Substitutions in a nanobody against a Streptomyces winged helix-turn-helix protein

The target was a winged helix-turn-helix protein from an unclassified Streptomyces, possibly a single domain of it.

Target sequence: MQAQMAQRMQDKREVWCLYVCIIPGRVAEWPEHYWPASHRGIPTIGQRGRVLKKLGYRRTLGAEPWDWQETEGRGGRVKLFASTEVIADA

Starting nanobody, numbered sequentially rather than by an antibody scheme: QVQLQESGGGLVQPGGSLRLSCIASGRTSNIFFMGWFRQVPGKERTFVSGIIWSSGTTYYVNSVKGRFTISRDRAKNTVYLQMNSLKPEDTAVYYCAALDPIEREYYWGQGTQVTVSS

This is the structural model for those sequences.
Amino acid sequence: MQAQMAQRMQDKREVWCLYVCIIPGRVAEWPEHYWPASHRGIPTIGQRGRVLKKLGYRRTLGAEPWDWQETEGRGGRVKLFASTEVIADA
Amino acid sequence: QVQLQESGGGLVQPGGSLRLSCIASGRTSNIFFMGWFRQVPGKERTFVSGIIWSSGTTYYVNSVKGRFTISRDRAKNTVYLQMNSLKPEDTAVYYCAALDPIEREYYWGQGTQVTVSS
Repeated sequence: MQAQMAQRMQDKREVWCLYVCIIPGRVAEWPEHYWPASHRGIPTIGQRGRVLKKLGYRRTLGAEPWDWQETEGRGGRVKLFASTEVIADA
Repeated sequence: QVQLQESGGGLVQPGGSLRLSCIASGRTSNIFFMGWFRQVPGKERTFVSGIIWSSGTTYYVNSVKGRFTISRDRAKNTVYLQMNSLKPEDTAVYYCAALDPIEREYYWGQGTQVTVSS
């Protein structure tokens, strides 16, 4: 199971969002957390870990870095996102 | 936008095989997941099989496990569904789907008819 962190548009501002990808399932029902628009910088590894725990998940690759990737957003601009393997904290 | 084009549907006898293909084009870099759903008239689309694009992790609905195999060719942006031991209850329109979780969007193909009958 994978979690991702990416910027999404909220109220005309890009904000960081961390979400757990539940397959098969509806994207609208995926566990997610939005940092406030006032948050400065990229959420830290510790901040992401606390959010995952609050969502009911933990990383299966605890010692490994998050995998950062780039993609193309609207108008050809670069978008970055991070991903990690997770499991339910049951 | 992502465009999906399906192929490989048709009429086959029970116990037969078909291979579906789906090619993704457009802004494919955000695609996290590609897969197949199917729909019979009067019912909602239901999940059949899917694959996580980066890891190759596969998912199957229980009714097709052991009979269907999903695979991908990343160089061609293509997902395949090998359908073996087909049964009349597999008859449906099969839709390719791609998921962009960053934009929270599913993209769909036009559908390809699979008919299993004697």

No binding was measured for this document, and every structure and effect described is a prediction.

The first mutant carried R104K in the binder's CDR3. R104 had formed a salt bridge with target E32 and packed against target V27 and R8, despite sharing a positive charge with R8. Predicted binding improved with R104K. The lysine kept the salt bridge and stayed against R8, but no longer packed on V27. Either basic side chain could therefore pair with E32, and the contacts did not explain the gain. This mutant became the reference, the design on which further substitutions were made and against which they were judged.

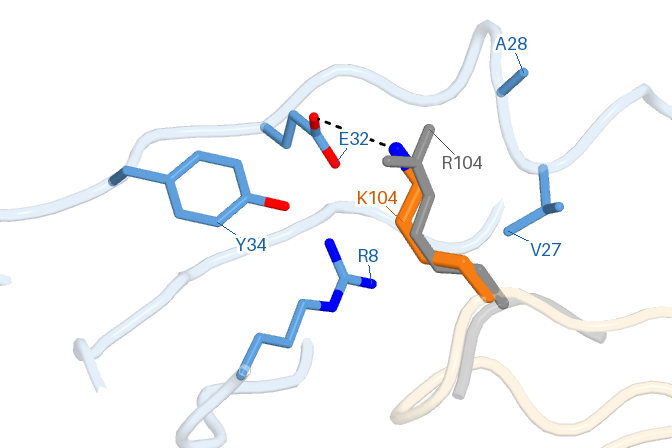
R104K near target R8, V27 and E32, with the old side chain in gray, the new one in orange and target residues in blue. In every panel, a dashed line is a polar contact in that particular model; the discussion ignores those that don't recur across predictions.

F32Y/I102Y came next. In CDR1, F32 had packed against target Q2, C21, I23 and W30. In CDR3, I102 had lain against target A6, K79 and F81, its backbone hydrogen-bonded to R8. Carrying F32Y/I102Y, the binder formed a stronger modelled interaction than the reference did. Y32 retained Q2 and I23, while Y102 exchanged K79 for T71 and kept its other partners. Nearby, binder L99, P101 and K104 picked up target I23, C21 and Y19, respectively, although some other contacts lapsed. Tyrosine offers a broad ring with a polar tip, which may suit these partly polar surfaces. The credit could not be divided, and both tyrosines were carried forward.

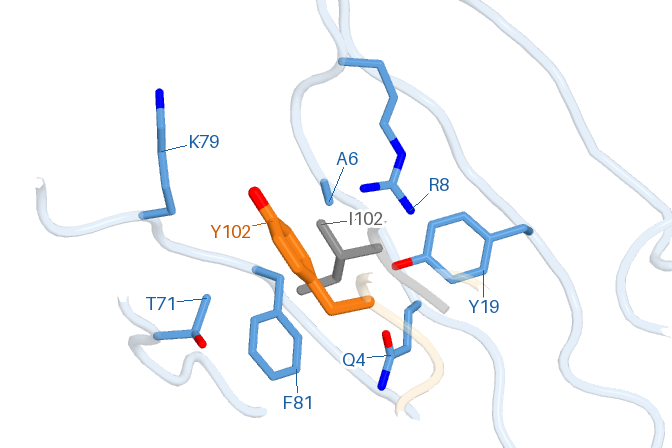
I102Y among target A6, R8, T71, K79 and F81.

R27P/F33I altered CDR1. R27 had hydrogen-bonded to target T71 and the backbone of E72, also packing on E72, while F33 had rested on target I23. With R27P/F33I in place, the binder was expected to bind far worse. No reliable bound arrangement emerged, so new contacts could not be assigned. Proline restricts the backbone and cannot donate hydrogen bonds, and isoleucine lacks the flat ring of phenylalanine. Either could have been responsible, and the reference stayed.

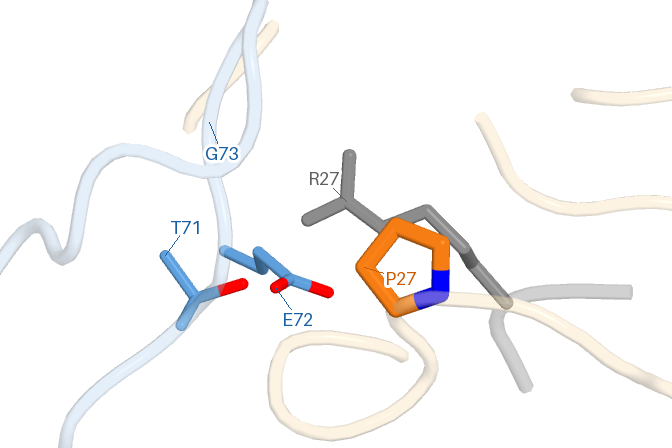
R27P beside target T71, E72 and G73.

R27H changed only the arginine that had reached target T71 and E72. For this binder, R27H greatly hindered predicted binding. The histidine made no lasting contact with the target, and new packing of binder N30 on target T71 and binder Y102 on target K79 did not compensate. The shorter side chain probably could not span the gap. The substitution was discarded.

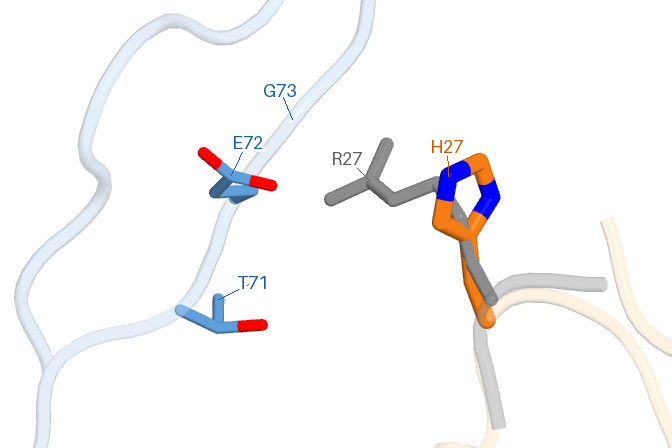
R27H beside target T71, E72 and G73.

Y32F/Y102F removed the hydroxyl groups from the two new tyrosines. Y32 had touched target Q2 and I23, and Y102 had touched A6, T71 and F81, with a backbone hydrogen bond to R8. Computed binding worsened sharply with Y32F/Y102F. F32 shifted onto target Q4, C21 and W30. F102 kept the same packing partners but lost the bond to R8, and the contacts that L99, P101 and K104 had gained alongside the tyrosines disappeared. At least one hydroxyl may have helped to seat the loops, though it was unclear which. The reference kept both.

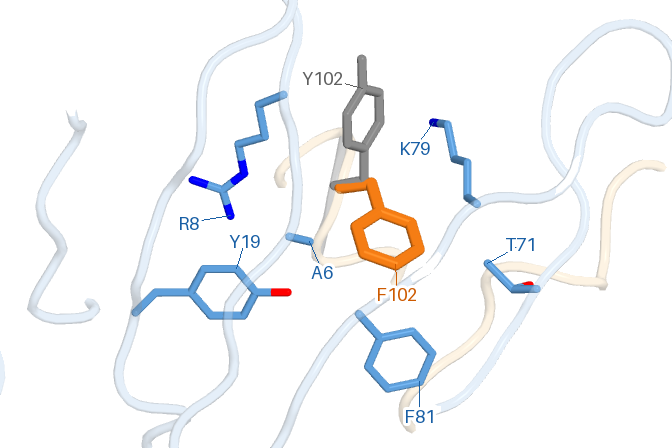
Y102F near target A6, R8, T71 and F81, with the old binder laid onto the new pose.

N30H/I52S/K104R involved all three CDRs. N30 had hydrogen-bonded to target T71, I52 had only grazed target I23, and K104 had packed on target Y19 and W30 while pairing with E32. The triple mutant was predicted to engage the target more strongly than the reference. H30 hydrogen-bonded to target Q69 and the backbone of E70, and packed against Q69 and F81. S52 remained marginal, the restored R104 kept the salt bridge and returned to R8, and binder Y59 gained target P24. Histidine combines a ring with polar nitrogens, making it an appealing explanation, but its contribution was not isolated. This mutant became the reference.

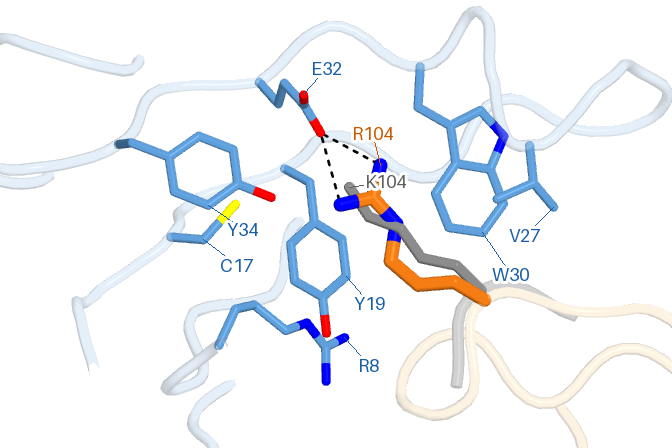
K104R among target R8, Y19, W30 and E32.

L99R/Y102K placed two basic residues in CDR3. L99 had packed on target W30. Y102 had covered target A6, T71 and F81, its backbone now bonded to both Q4 and R8. With L99R/Y102K in place, the prediction was for much poorer binding. The model found no convincing way to dock the mutant. Replacing packing side chains with charged ones, in a loop already close to target R8, probably made this surface harder to bury. Neither substitution was kept.

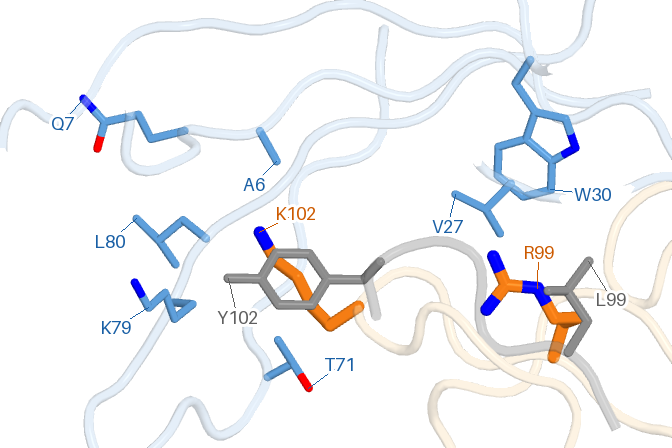
L99R and Y102K near target A6, V27, W30, T71 and K79.

Y102L replaced only the tyrosine lying across target A6, T71 and F81. For this binder, Y102L was a major hindrance to predicted binding. Leucine still met T71 and F81 and kept the backbone bond to R8, but lost A6 and the backbone bond to Q4. Binder H30 also lost its hydrogen bond to target Q69. Hydrophobicity alone was apparently insufficient, and the larger tyrosine may have both filled the site and supported neighbouring contacts. Y102 stayed.

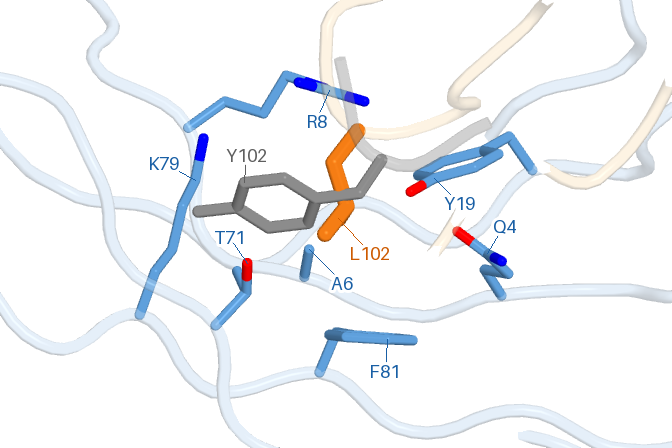
Y102L among target Q4, A6, R8, T71 and F81.

Y32F/Y102I returned both positions to their starting residues. In this reference, Y32 had hydrogen-bonded to the backbone of target Q2 and packed on Q2 and I23, while Y102 had occupied the A6, T71 and F81 patch. Modelled binding fell steeply with Y32F/Y102I. F32 added target C21 but lost the hydrogen bond, and I102 packed only on K79 and F81, without its backbone bonds. Binder H30 moved from target Q69 and E70 toward T71 and E72. This suggested that the histidine's placement depended on one or both tyrosines, which were retained.

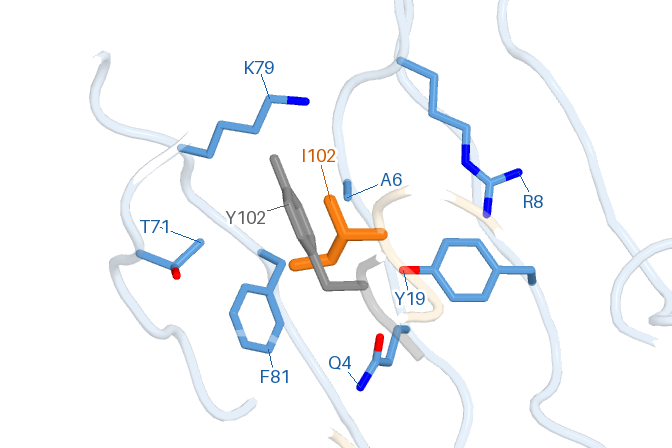
Y102I among target Q4, A6, R8, K79 and F81.

Y59F/L99F/Y102S reached into CDR2 as well as CDR3. Y59 had packed on target I23 and P24, L99 on W30, and Y102 on A6, T71 and F81. Carrying these substitutions, the binder had a far weaker predicted interaction than the reference. Its position on the target could not be modelled with confidence. Serine probably left much of the tyrosine's site empty, but a bulkier residue at 99 or the missing hydroxyl at 59 could also have contributed. The reference was unchanged.

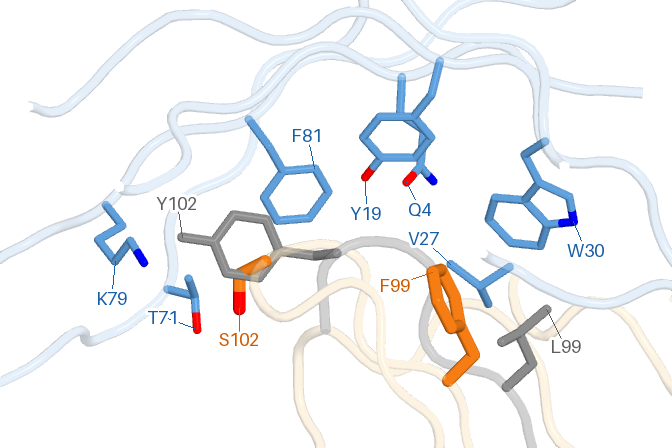
L99F and Y102S near target Y19, V27, W30, T71 and F81.

Y32V/Y102N exchanged two rings for smaller side chains. Y32 had engaged target Q2 and I23, and Y102 had spanned target A6, T71 and F81. With Y32V/Y102N in place, the binder was computed to bind much less well. V32 merely brushed its former partners. N102 kept only F81 and the backbone bond to R8, and binder Y106 lost its packing on target V27. The likely cost was reduced surface coverage, and the mutant was set aside.

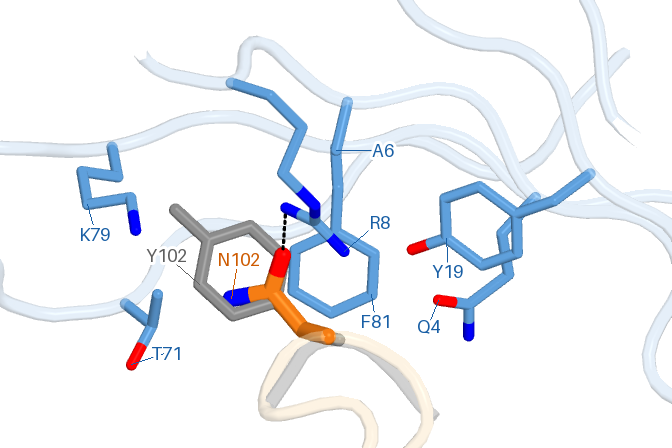
Y102N among target A6, R8, T71 and F81.

R104T changed the residue that had packed on target R8 and formed the salt bridge with target E32. For this binder, R104T severely impaired predicted binding. No trustworthy complex was obtained. Arginine and lysine had both reached E32, whereas threonine is short and uncharged, so this position probably needed length, positive charge or both. R104 remained.

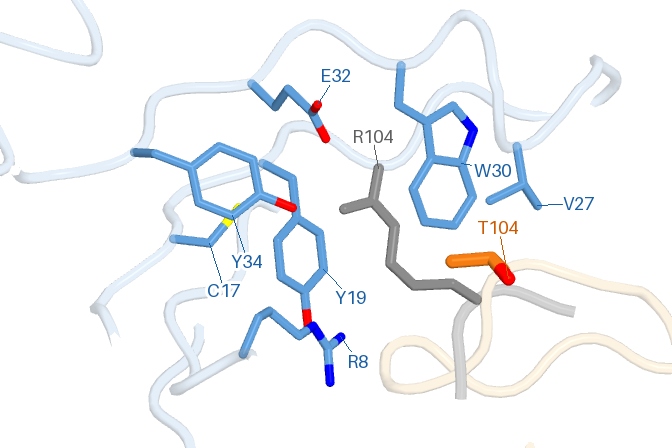
R104T near target R8, W30 and E32, with the mutant laid onto the earlier design's pose.

R27G removed a side chain from CDR1, where R27 had hydrogen-bonded to the backbone of target E72. Predicted binding worsened greatly with R27G. Glycine made no persistent target contact, and binder H30 stopped packing on target Q69. As with histidine, lost reach was a plausible cause, perhaps compounded by a more flexible loop. The reference kept its arginine.

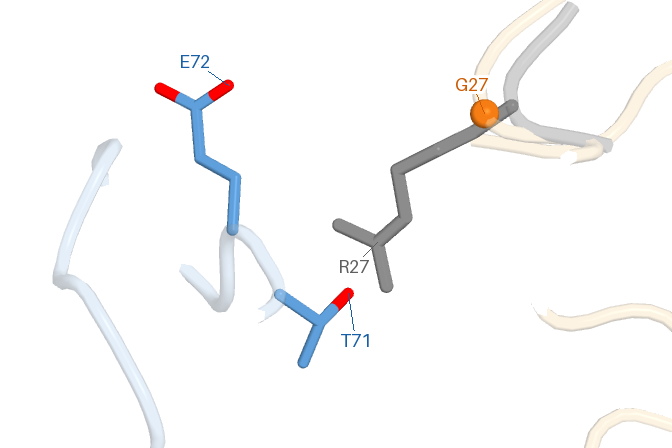
R27G beside target T71 and E72.

Y59F/Y102L paired substitutions at the tyrosine resting on target I23 and P24 and the one covering target A6, T71 and F81. This mutant's modelled interaction was much weaker than that of the reference. F59 preserved the packing on I23 and P24, but L102 held only F81. Because Y102L had already caused a large predicted loss alone, it could account for the result, leaving the effect of Y59F unresolved. Neither was carried forward.

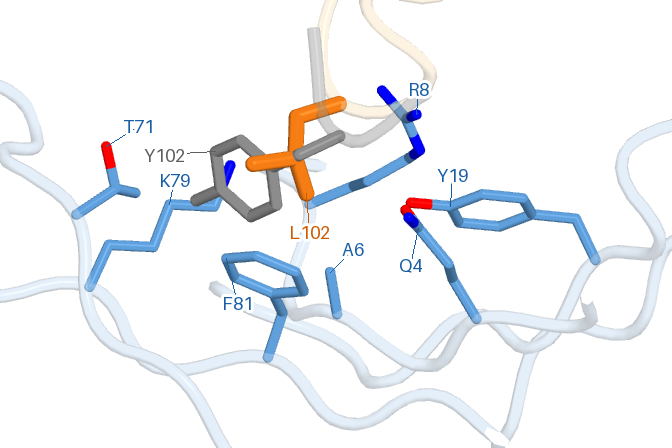
Y102L near target A6, T71 and F81.

R27K/Y32H returned to CDR1. R27 had bonded to the backbone of target E72, while Y32 had bonded to the backbone of target Q2 and packed on Q2 and I23. With R27K/Y32H in place, far poorer binding was expected. K27 scarcely met E72, and H32 retained only packing on Q2. Preserving a charge at one position and a ring at the other was not enough, perhaps because neither replacement reproduced the original hydrogen bonding. The reference stood.

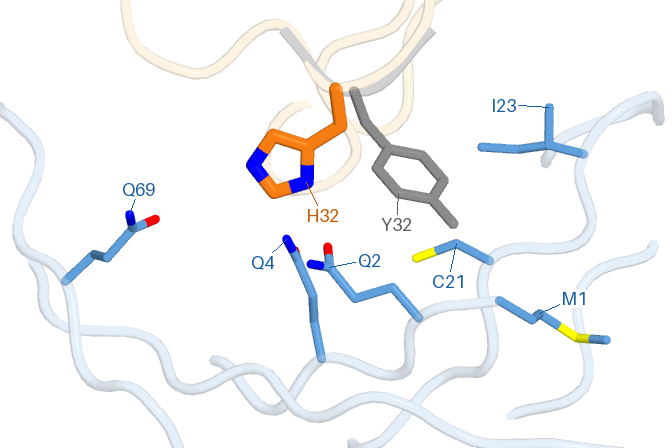
Y32H near target Q2, C21 and I23.

D100I/E103D changed two CDR3 residues, neither of which had a stable target contact in the reference. For this binder, D100I/E103D helped predicted binding. The new residues also stayed clear of the target, and the only added contact was between binder Y32 and target C21. Removing one negative charge and shortening another acidic side chain may have altered the loop's shape, but the contacts offered little explanation. The pair entered the reference.

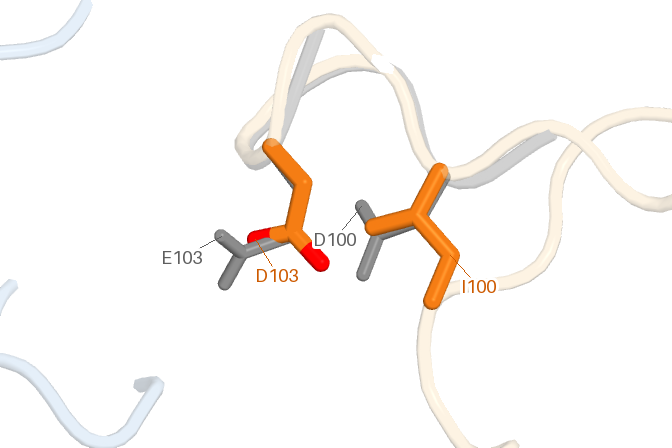
D100I and E103D, with no target residue close enough to be drawn.

R27Y/Y59M replaced an arginine that now hydrogen-bonded to target T71 and a tyrosine packed on target I23 and P24. Predicted binding held about level with R27Y/Y59M. Y27 only skimmed target E72, and M59 kept I23 but lost P24. The contacts did not explain this tolerance, which showed that arginine at 27 was not indispensable in this combination. A large side chain may have sufficed, or the two substitutions may have offset each other. The reference was retained.

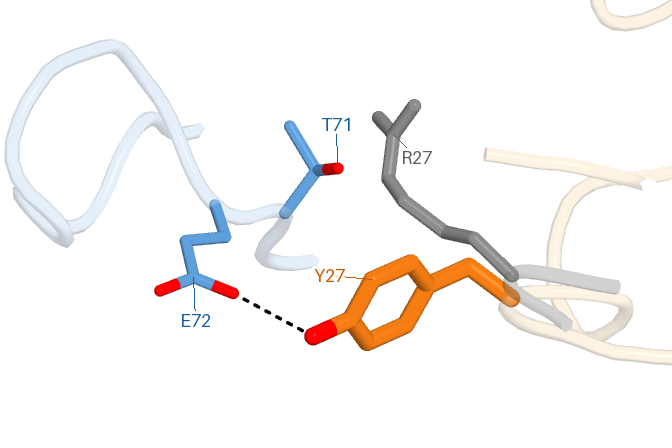
R27Y beside target T71 and E72.

The best design overall was thus the reference established by D100I/E103D. It differed from the start by N30H/F32Y/I52S/D100I/I102Y/E103D and was predicted to bind far better, with a confidently modelled interface.

Final sequence: QVQLQESGGGLVQPGGSLRLSCIASGRTSHIYFMGWFRQVPGKERTFVSGISWSSGTTYYVNSVKGRFTISRDRAKNTVYLQMNSLKPEDTAVYYCAALIPYDREYYWGQGTQVTVSS

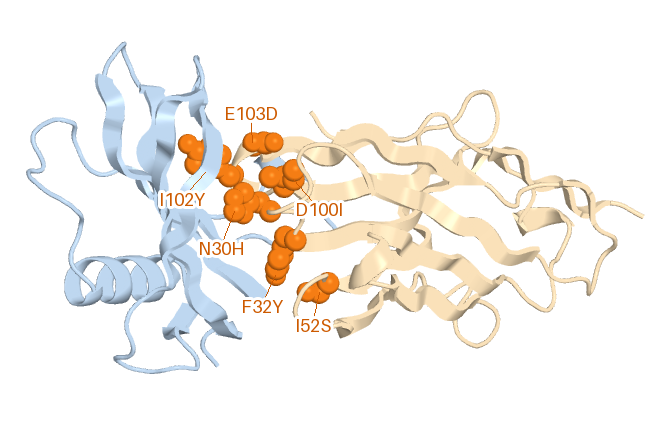
The whole final complex, with the target in pale blue, the binder in pale orange and side chains that differ from the start as orange spheres.

Against this target, the predictions favored tyrosine at binder position 102, covering target A6, T71 and F81 with its backbone bonded to R8, and a long basic side chain at 104, paired with target E32. They also favored tyrosine at binder position 32, against target Q2, C21 and I23, and histidine at 30, against Q69, E70 and F81, although neither was tested alone. Nonpolar and aromatic packing completed the modelled interface: binder F33, framework F47 and Y59 gathered around target I23 and P24, binder L99 and P101 lay on target W30, and binder Y106 met target V27.

At binder position 27, near target T71 and E72, the predictions supported arginine, with tyrosine tolerated alongside Y59M. They argued against glycine or histidine there, threonine at 104 and leucine at 102, and every combination that removed Y102 also fared much worse. With those anchors preserved, they favored I100 and D103 together, a reminder that loop residues away from the target can also be worth varying.